Binder design against a bacterial MPN domain-containing protein

The target, a bacterial MPN domain-containing protein: MLYLSDELALRIRTHAAESYPHECCGAVLGSDSGSWREVLDLFPLVNRHDDSPRNRFVITPEDFRAAEQTARKGGLEVIGWYHSHPDHPARPSEYDREHAWPWYSYVIASVMQHLPKDMKSWRLKDDRTEFDEEEMEITPFGTINGGRVNAGEGDHPDRASALRGQARKR

The starting design, a 77-residue minibinder: VRFEALDRDLTAAERAEAYRELRALVLERARQTSEEAVFEWMRELAQSLPREYYEPFREVVRQYYRSSGGLGSERQQ

Predicted structure:
Amino acid sequence: MLYLSDELALRIRTHAAESYPHECCGAVLGSDSGSWREVLDLFPLVNRHDDSPRNRFVITPEDFRAAEQTARKGGLEVIGWYHSHPDHPARPSEYDREHAWPWYSYVIASVMQHLPKDMKSWRLKDDRTEFDEEEMEITPFGTINGGRVNAGEGDHPDRASALRGQARKR
Amino acid sequence: VRFEALDRDLTAAERAEAYRELRALVLERARQTSEEAVFEWMRELAQSLPREYYEPFREVVRQYYRSSGGLGSERQQ
Repeated sequence: MLYLSDELALRIRTHAAESYPHECCGAVLGSDSGSWREVLDLFPLVNRHDDSPRNRFVITPEDFRAAEQTARKGGLEVIGWYHSHPDHPARPSEYDREHAWPWYSYVIASVMQHLPKDMKSWRLKDDRTEFDEEEMEITPFGTINGGRVNAGEGDHPDRASALRGQARKR
Repeated sequence: VRFEALDRDLTAAERAEAYRELRALVLERARQTSEEAVFEWMRELAQSLPREYYEPFREVVRQYYRSSGGLGSERQQ
């Protein structure tokens, strides 16, 4: 189970739409509790242009490093990656399977003719043959504190993270 | 290096040892070639590891790329 806020979901969709007809990508930052994960921030990446046809993103060693450094500074970890599929479903391609790392959540946002569509999360099987769909819940808070937020505690990591994230333009 | 598939999770001690072994492999590889080649090699390694080693391997990758200066500390060829 992957939890994220409406605001973070909108940020992914916006990045995907702005990058159309090219793929966008970025890191998914948060916490992992074993059976569930919480997205607390995003680290957008610049999709490196190459001579390949459209619909291809590349995550470089430098991109990995930048994402890990940013996560560490925020007290978070890189729990996954997101990218977009311009004019294609929110399902992993063979390229995605061949380039996936074990353990990470892979969030795929479909954009059809400039319009954001489905967004789904995927996990590579242990035998690496295919992805399993990871159930994703988009909520105003993104909290997974026992499946609910305690009334009156105000423990809303997504809101706090979003506020701190607004001090940044990338 | 020999990472045997198991029908169980690693113990805490086994995980720590796996982390140390995988870290040594990554650092030795990093001395021999470019960072880009190390990155591709780690991807290939991830594909060959038994699932029980994914957690310690991820931690190695995380630590290798984490910090404000981690990349430059391993000047190669």

The site has a hydrophobic center, formed by target Pro61, Phe64, Trp101, Pro102 and Trp103, and a charged rim that includes target Arg65, Glu68, Arg72, Glu77, Asp126 and Arg128. The binder meets it with its second and third helices. All structures here are computer models, and the effects on binding are predicted from them, not measured. Each mutant is made from, and compared with, the incumbent, the best design so far. Changes always refer to binder residues.

The first mutant combines Arg62Tyr, Tyr65Asp and Arg66Lys, and the predicted effect is strongly unfavorable. In the incumbent's third helix, Tyr65 lies against target Pro61, Phe64 and Arg65, while both arginines meet target Glu68, Arg66 through a salt bridge. The mutant cannot be placed reliably, so its contacts are unknown. Putting a charge where a ring covered hydrophobic surface is one likely cost. The starting design stays.

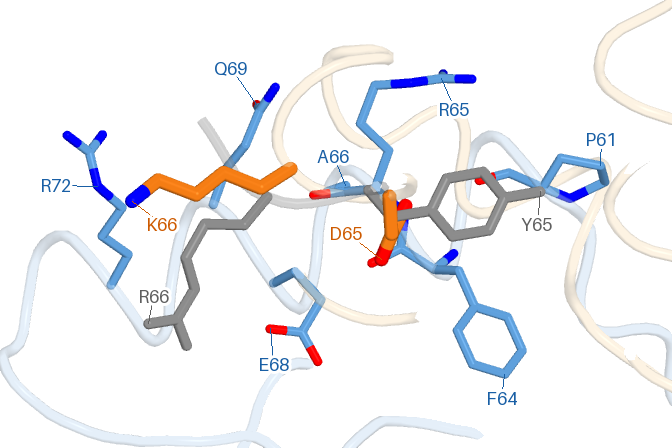
Tyr65Asp and Arg66Lys overlaid on the earlier pose near target Phe64, Arg65 and Glu68, with old side chains gray, new ones orange and target residues blue. Throughout, dashed lines are the polar contacts of just the one model drawn; a bond that most other predictions lack is treated as absent in the text.

With Phe39Tyr and Arg51Leu in place, the binder is expected to bind far worse. Binder Phe39, in the second helix, nestles against target Thr60, Pro61, Phe64 and Trp101, and Arg51, in the third, pairs with target Asp126. No dependable complex emerges, but burying a new hydroxyl may be costly. Neither change is kept.

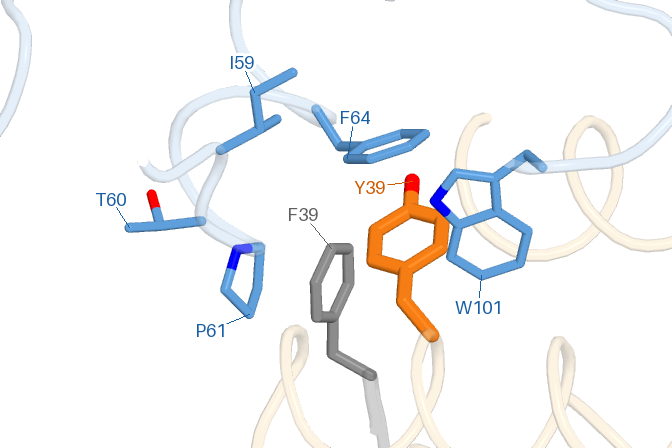
Phe39Tyr overlaid on the earlier pose near target Pro61, Phe64 and Trp101.

For Glu35Leu, Glu36Asp and Tyr65Lys, the call is that predicted binding is sharply down. Binder Glu35 forms a salt bridge with target Arg65, while Glu36 only grazes target Pro61. The new arrangement is uncertain, but leucine cannot form that bridge, and lysine would replace a ring with a positive charge near target Arg65. The set is dropped.

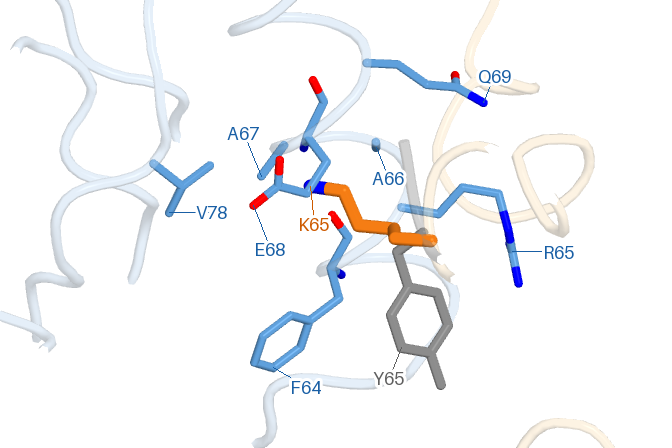
Tyr65Lys overlaid on the earlier pose near target Phe64, Arg65 and Glu68.

Where Arg58Lys and Ser67Gly are made, modelled affinity falls steeply. Binder Arg58, in the third helix, pairs with target Glu77 and rests on target Trp103; the loop residue Ser67 brushes target Gln69. Lysine has fewer hydrogen-bonding groups and glycine loosens a backbone, but without a trustworthy structure neither can be blamed. The incumbent holds.

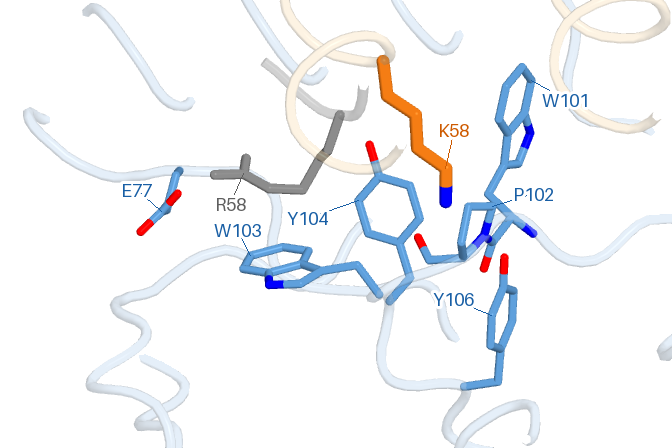
Arg58Lys overlaid on the earlier pose near target Glu77 and Trp103.

The mutant with Arg58Lys, Ser68Thr and Leu71Phe is modelled as a badly compromised binder. In the incumbent's loop, Ser68 skims target Gln69 and Leu71 has no lasting partner. Placement is again unresolved, and the set is discarded. Arg58Lys has now appeared twice, but never alone, so its part is unproven.

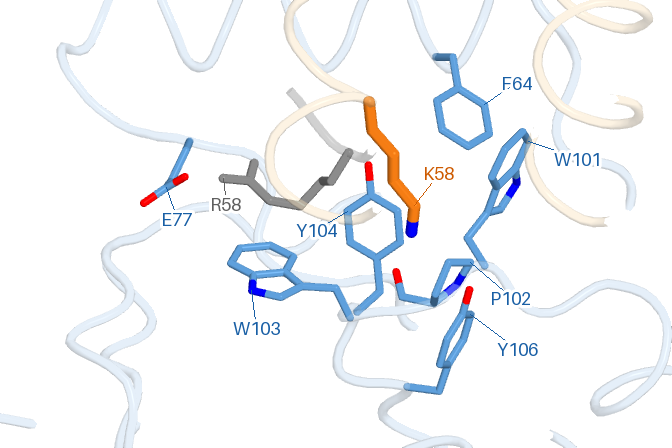
Arg58Lys overlaid on the earlier pose near target Phe64, Glu77 and Trp103.

In the Phe57Leu and Leu71Phe mutant, predicted recognition of the target is much poorer than in the incumbent. Binder Phe57, in the third helix, leans on target Trp101. A smaller leucine might support that patch less well, though the new contacts cannot be read with confidence. Both changes are left behind.

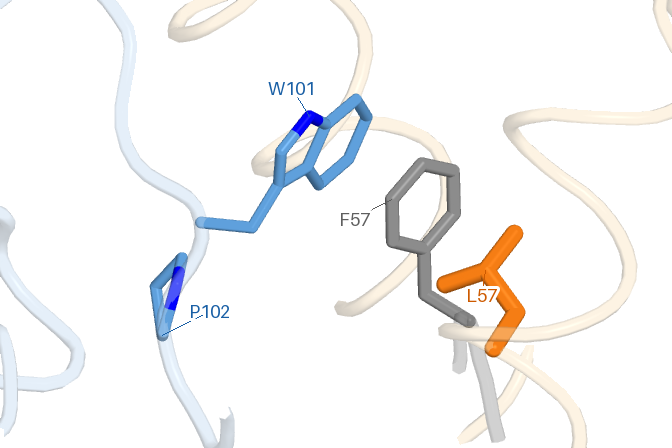
Phe57Leu beside target Trp101 and Pro102.

Next come Glu36Lys, Glu55Arg and Arg62Glu, whose computed effect is highly unfavorable. All three reverse a charge. Binder Glu36 and Glu55 make little or no contact, but Arg62 lies against target Glu68, which could repel a glutamate. There is no settled structure to check this against, and the incumbent remains.

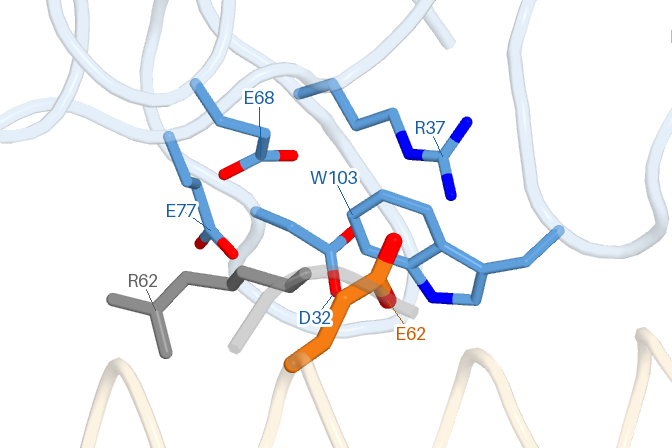
Arg62Glu overlaid on the earlier pose near target Glu68 and Glu77.

With Met42Ile and Tyr65Gln in place, the design is predicted to bind much worse. Binder Met42, in the second helix, presses on target Trp101. Branched isoleucine may fit there less readily, and glutamine lacks the broad face that Tyr65 offers target Phe64. The mutant finds no clear placement and is set aside.

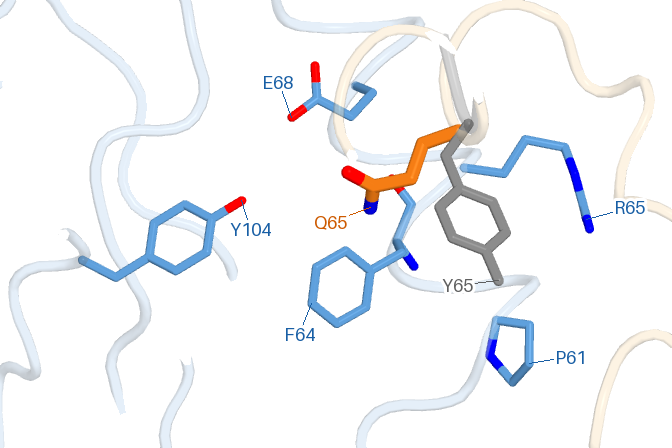
Tyr65Gln overlaid on the earlier pose near target Pro61, Phe64 and Arg65.

The call for Phe39Leu, Gln47Asn and Glu55Met is that computed binding is far down. Leucine would fill less of the hydrophobic space around binder Phe39, and asparagine shortens a side chain that reaches target Arg128. Either could matter, but the new geometry is unreliable. None of the three is kept.

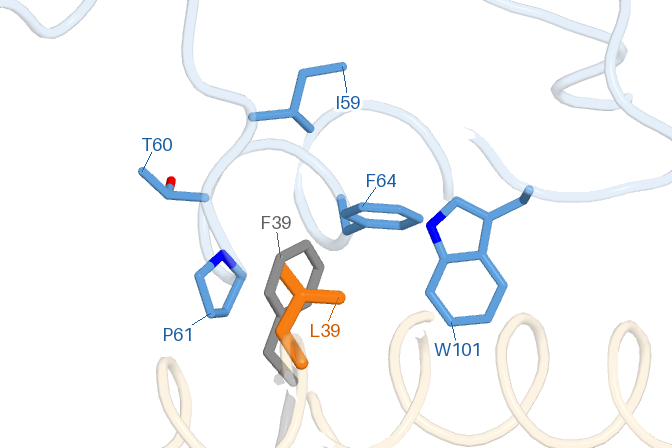
Phe39Leu beside target Pro61, Phe64 and Trp101.

Where Arg51Glu and Arg75Asp are made, predicted affinity climbs greatly. Binder position 51 still touches target Asp126 but trades a salt bridge for like charges in close quarters, and loop position 75 has no steady contact before or after. These local contacts do not explain the gain.

Elsewhere, binder Ala46 and Tyr54 gain packing against target Trp103, and the backbone of binder Leu49 hydrogen-bonds to target Arg128. Meanwhile binder Phe39 loses target Thr60, Phe57 loses target Trp101, and Arg58 loses its bridge to target Glu77. The binder may be seated better overall, though neither change can take sole credit. This mutant becomes the incumbent.

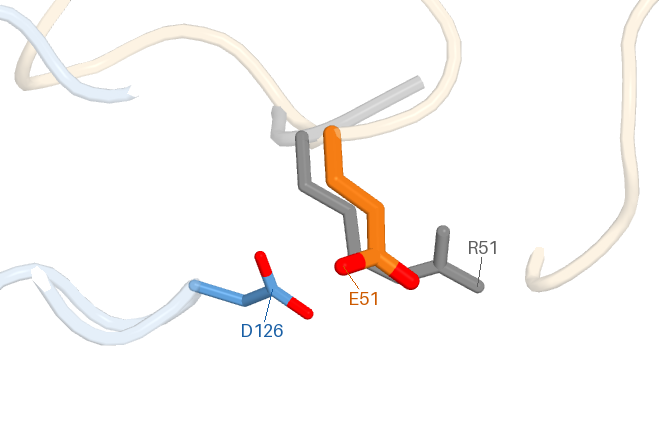
Arg51Glu beside target Asp126.

The mutant with Glu36Phe, Glu51Gln and Glu74Leu is predicted to bind about as well as the incumbent. It removes negative charges near target Glu62 and Asp126, while Phe36 keeps contact with target Pro61 and Gln51 with target Asp126. Binder position 74 stays unengaged. Those repulsions may therefore cost little, and the incumbent is retained.

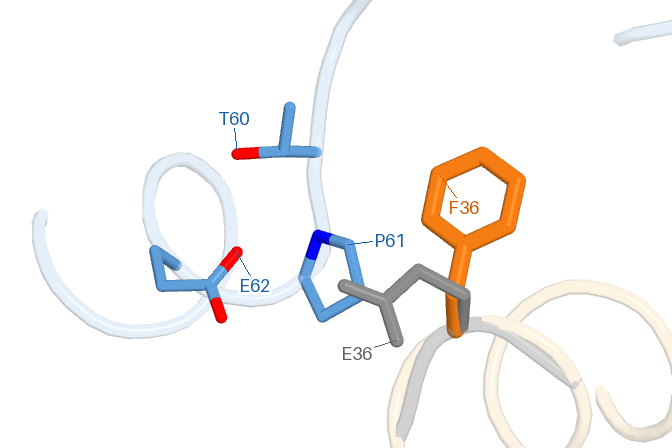
Glu36Phe beside target Thr60, Pro61 and Glu62.

In the Glu35Tyr, Leu49Phe and Ser68Thr mutant, modelled recognition is far poorer. Binder Glu35 and Ser68 touch the target only lightly in the incumbent, and Leu49 bonds to target Arg128 through its backbone. Added bulk might disturb the fit, but these contacts explain little and no convincing complex is found. The changes are dropped.

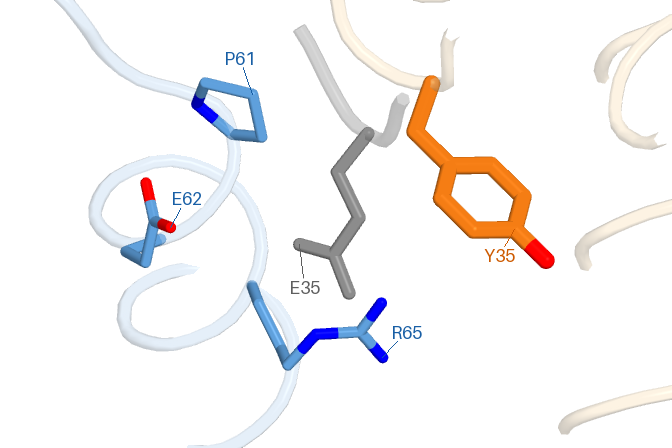
Glu35Tyr overlaid on the earlier pose near target Pro61, Glu62 and Arg65.

Arg66His, Gly69Trp and Glu74Tyr together have a very unfavorable predicted effect. Binder Arg66 engages target Glu68, Arg72 and the Leu76 backbone, while Gly69 sits lightly against target Arg65. Histidine may fit poorly, or tryptophan may crowd the loop; the mutant's position is too uncertain to tell. The incumbent stands.

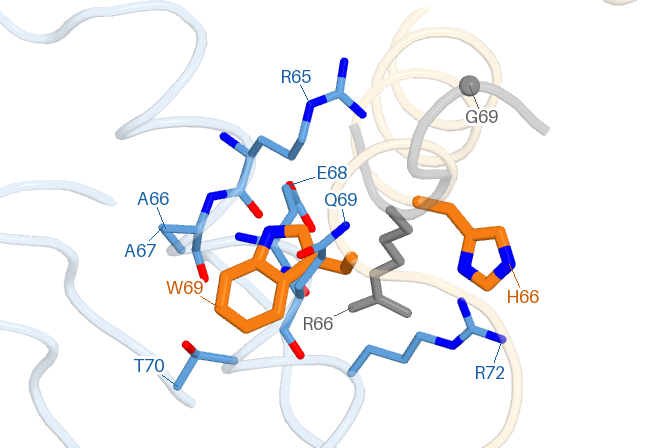
Arg66His and Gly69Trp overlaid on the earlier pose near target Arg65, Glu68 and Arg72.

With Glu51Arg, Tyr54His and Arg62Ser in place, the binder is expected to bind better. The restored Arg51 regains its salt bridge with target Asp126. His54 keeps tyrosine's packing against target Pro102 and Trp103 but gives up hydrogen bonds to target Arg128 and the Asp126 backbone, and binder Leu49 also lets go of target Arg128. Ser62 hydrogen-bonds to target Glu68, where arginine had rested while pairing with target Glu77. The restored charge pair and compact polar contact plausibly outweigh the losses. All three changes pass into the new incumbent.

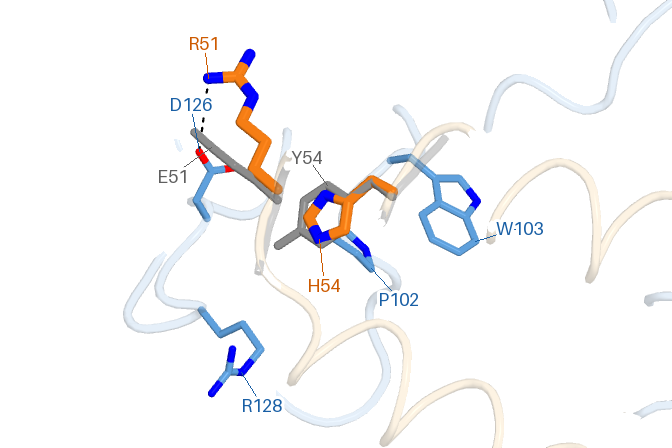
Tyr54His and Glu51Arg beside target Pro102, Trp103, Asp126 and Arg128.

For Arg58Lys, Glu59Arg and Arg66Ala, the call is that predicted binding is roughly flat. Lys58 holds target Glu77 and Trp103 but loses target Asp32 and the Val78 backbone. Ala66 still touches target Glu68 and Arg72, without arginine's polar bonds, and position 59 has no stable partner. Neither original arginine seems essential in this background, a reason for caution in blaming Arg58Lys earlier. The incumbent is unchanged.

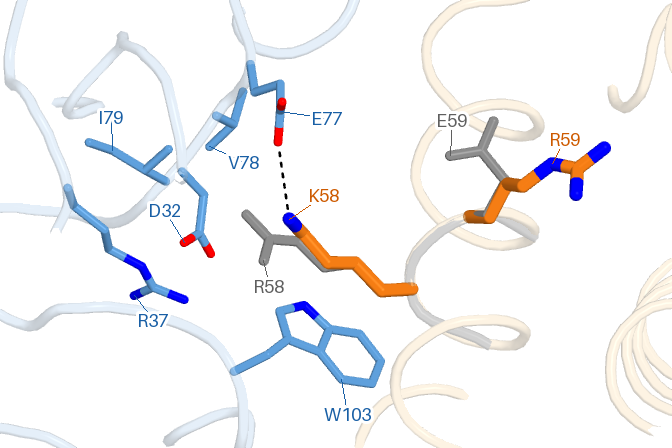
Arg58Lys and Glu59Arg with target Asp32, Glu77, Val78 and Trp103.

Where Glu35Asp, Glu59Arg and Arg66Ala are made, computed affinity is about preserved. Asp35 loses the bridge to target Arg65 and sits near the like charge of target Glu62, and Ala66 makes only glancing contact. Binder Phe39 gains packing against target Ile59 and Thr60, which may compensate. The changes are not adopted.

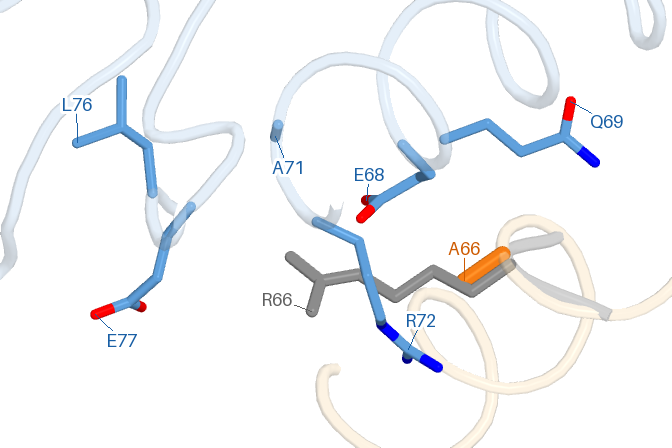
Arg66Ala beside target Glu68, Gln69 and Arg72.

The mutant with Tyr64Asp and Tyr65Asn is modelled as a much weaker binder. Both tyrosines hydrogen-bond to target Arg65 through their backbones, and Tyr65 also covers target Phe64, Arg65 and Glu68. No reliable structure results, but short polar replacements would probably sacrifice packing and could weaken the helix end. The incumbent stays.

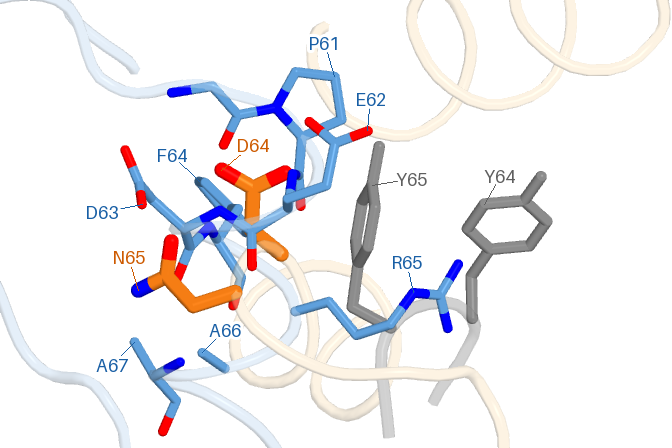
Tyr64Asp and Tyr65Asn overlaid on the earlier pose near target Pro61, Phe64 and Arg65.

The best design overall differs from the start by Tyr54His, Arg62Ser and Arg75Asp. Its interface is modelled with confidence, and it is predicted to bind far better than the starting design.

Its sequence: VRFEALDRDLTAAERAEAYRELRALVLERARQTSEEAVFEWMRELAQSLPREYHEPFREVVSQYYRSSGGLGSEDQQ

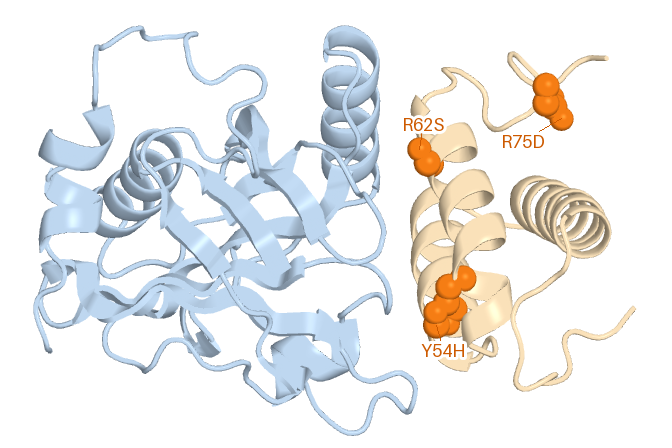
The final complex, with the target pale blue, the binder pale orange, and the side chains from Tyr54His, Arg62Ser and Arg75Asp as orange spheres.

The predictions favor a binder that covers this target's hydrophobic center with rings and other nonpolar side chains. Binder Phe39, Val61 and Tyr65 cover target Phe64, while binder Met42, a small Ala46, His54 and Phe57 meet the target's Trp101 to Trp103 loop. Every mutant that alters binder position 39, 42, 57 or 65 fares far worse, although each carries other changes too.

At the rim, the favored design uses polar partners: Arg51 for target Asp126, a positive side chain at 58 for target Glu77, and Ser62 for target Glu68. Individual salt bridges look negotiable, since those from binder positions 35, 51 and 66 are each lost in some mutant without a net predicted penalty. Binder Asp75 accompanies the largest gain, for no evident reason. The predictions argue against trading the Tyr65 ring for a charged or amide side chain, against reshaping Phe39 and, more tentatively, against an acid at position 62 or extra bulk in the loop after the third helix.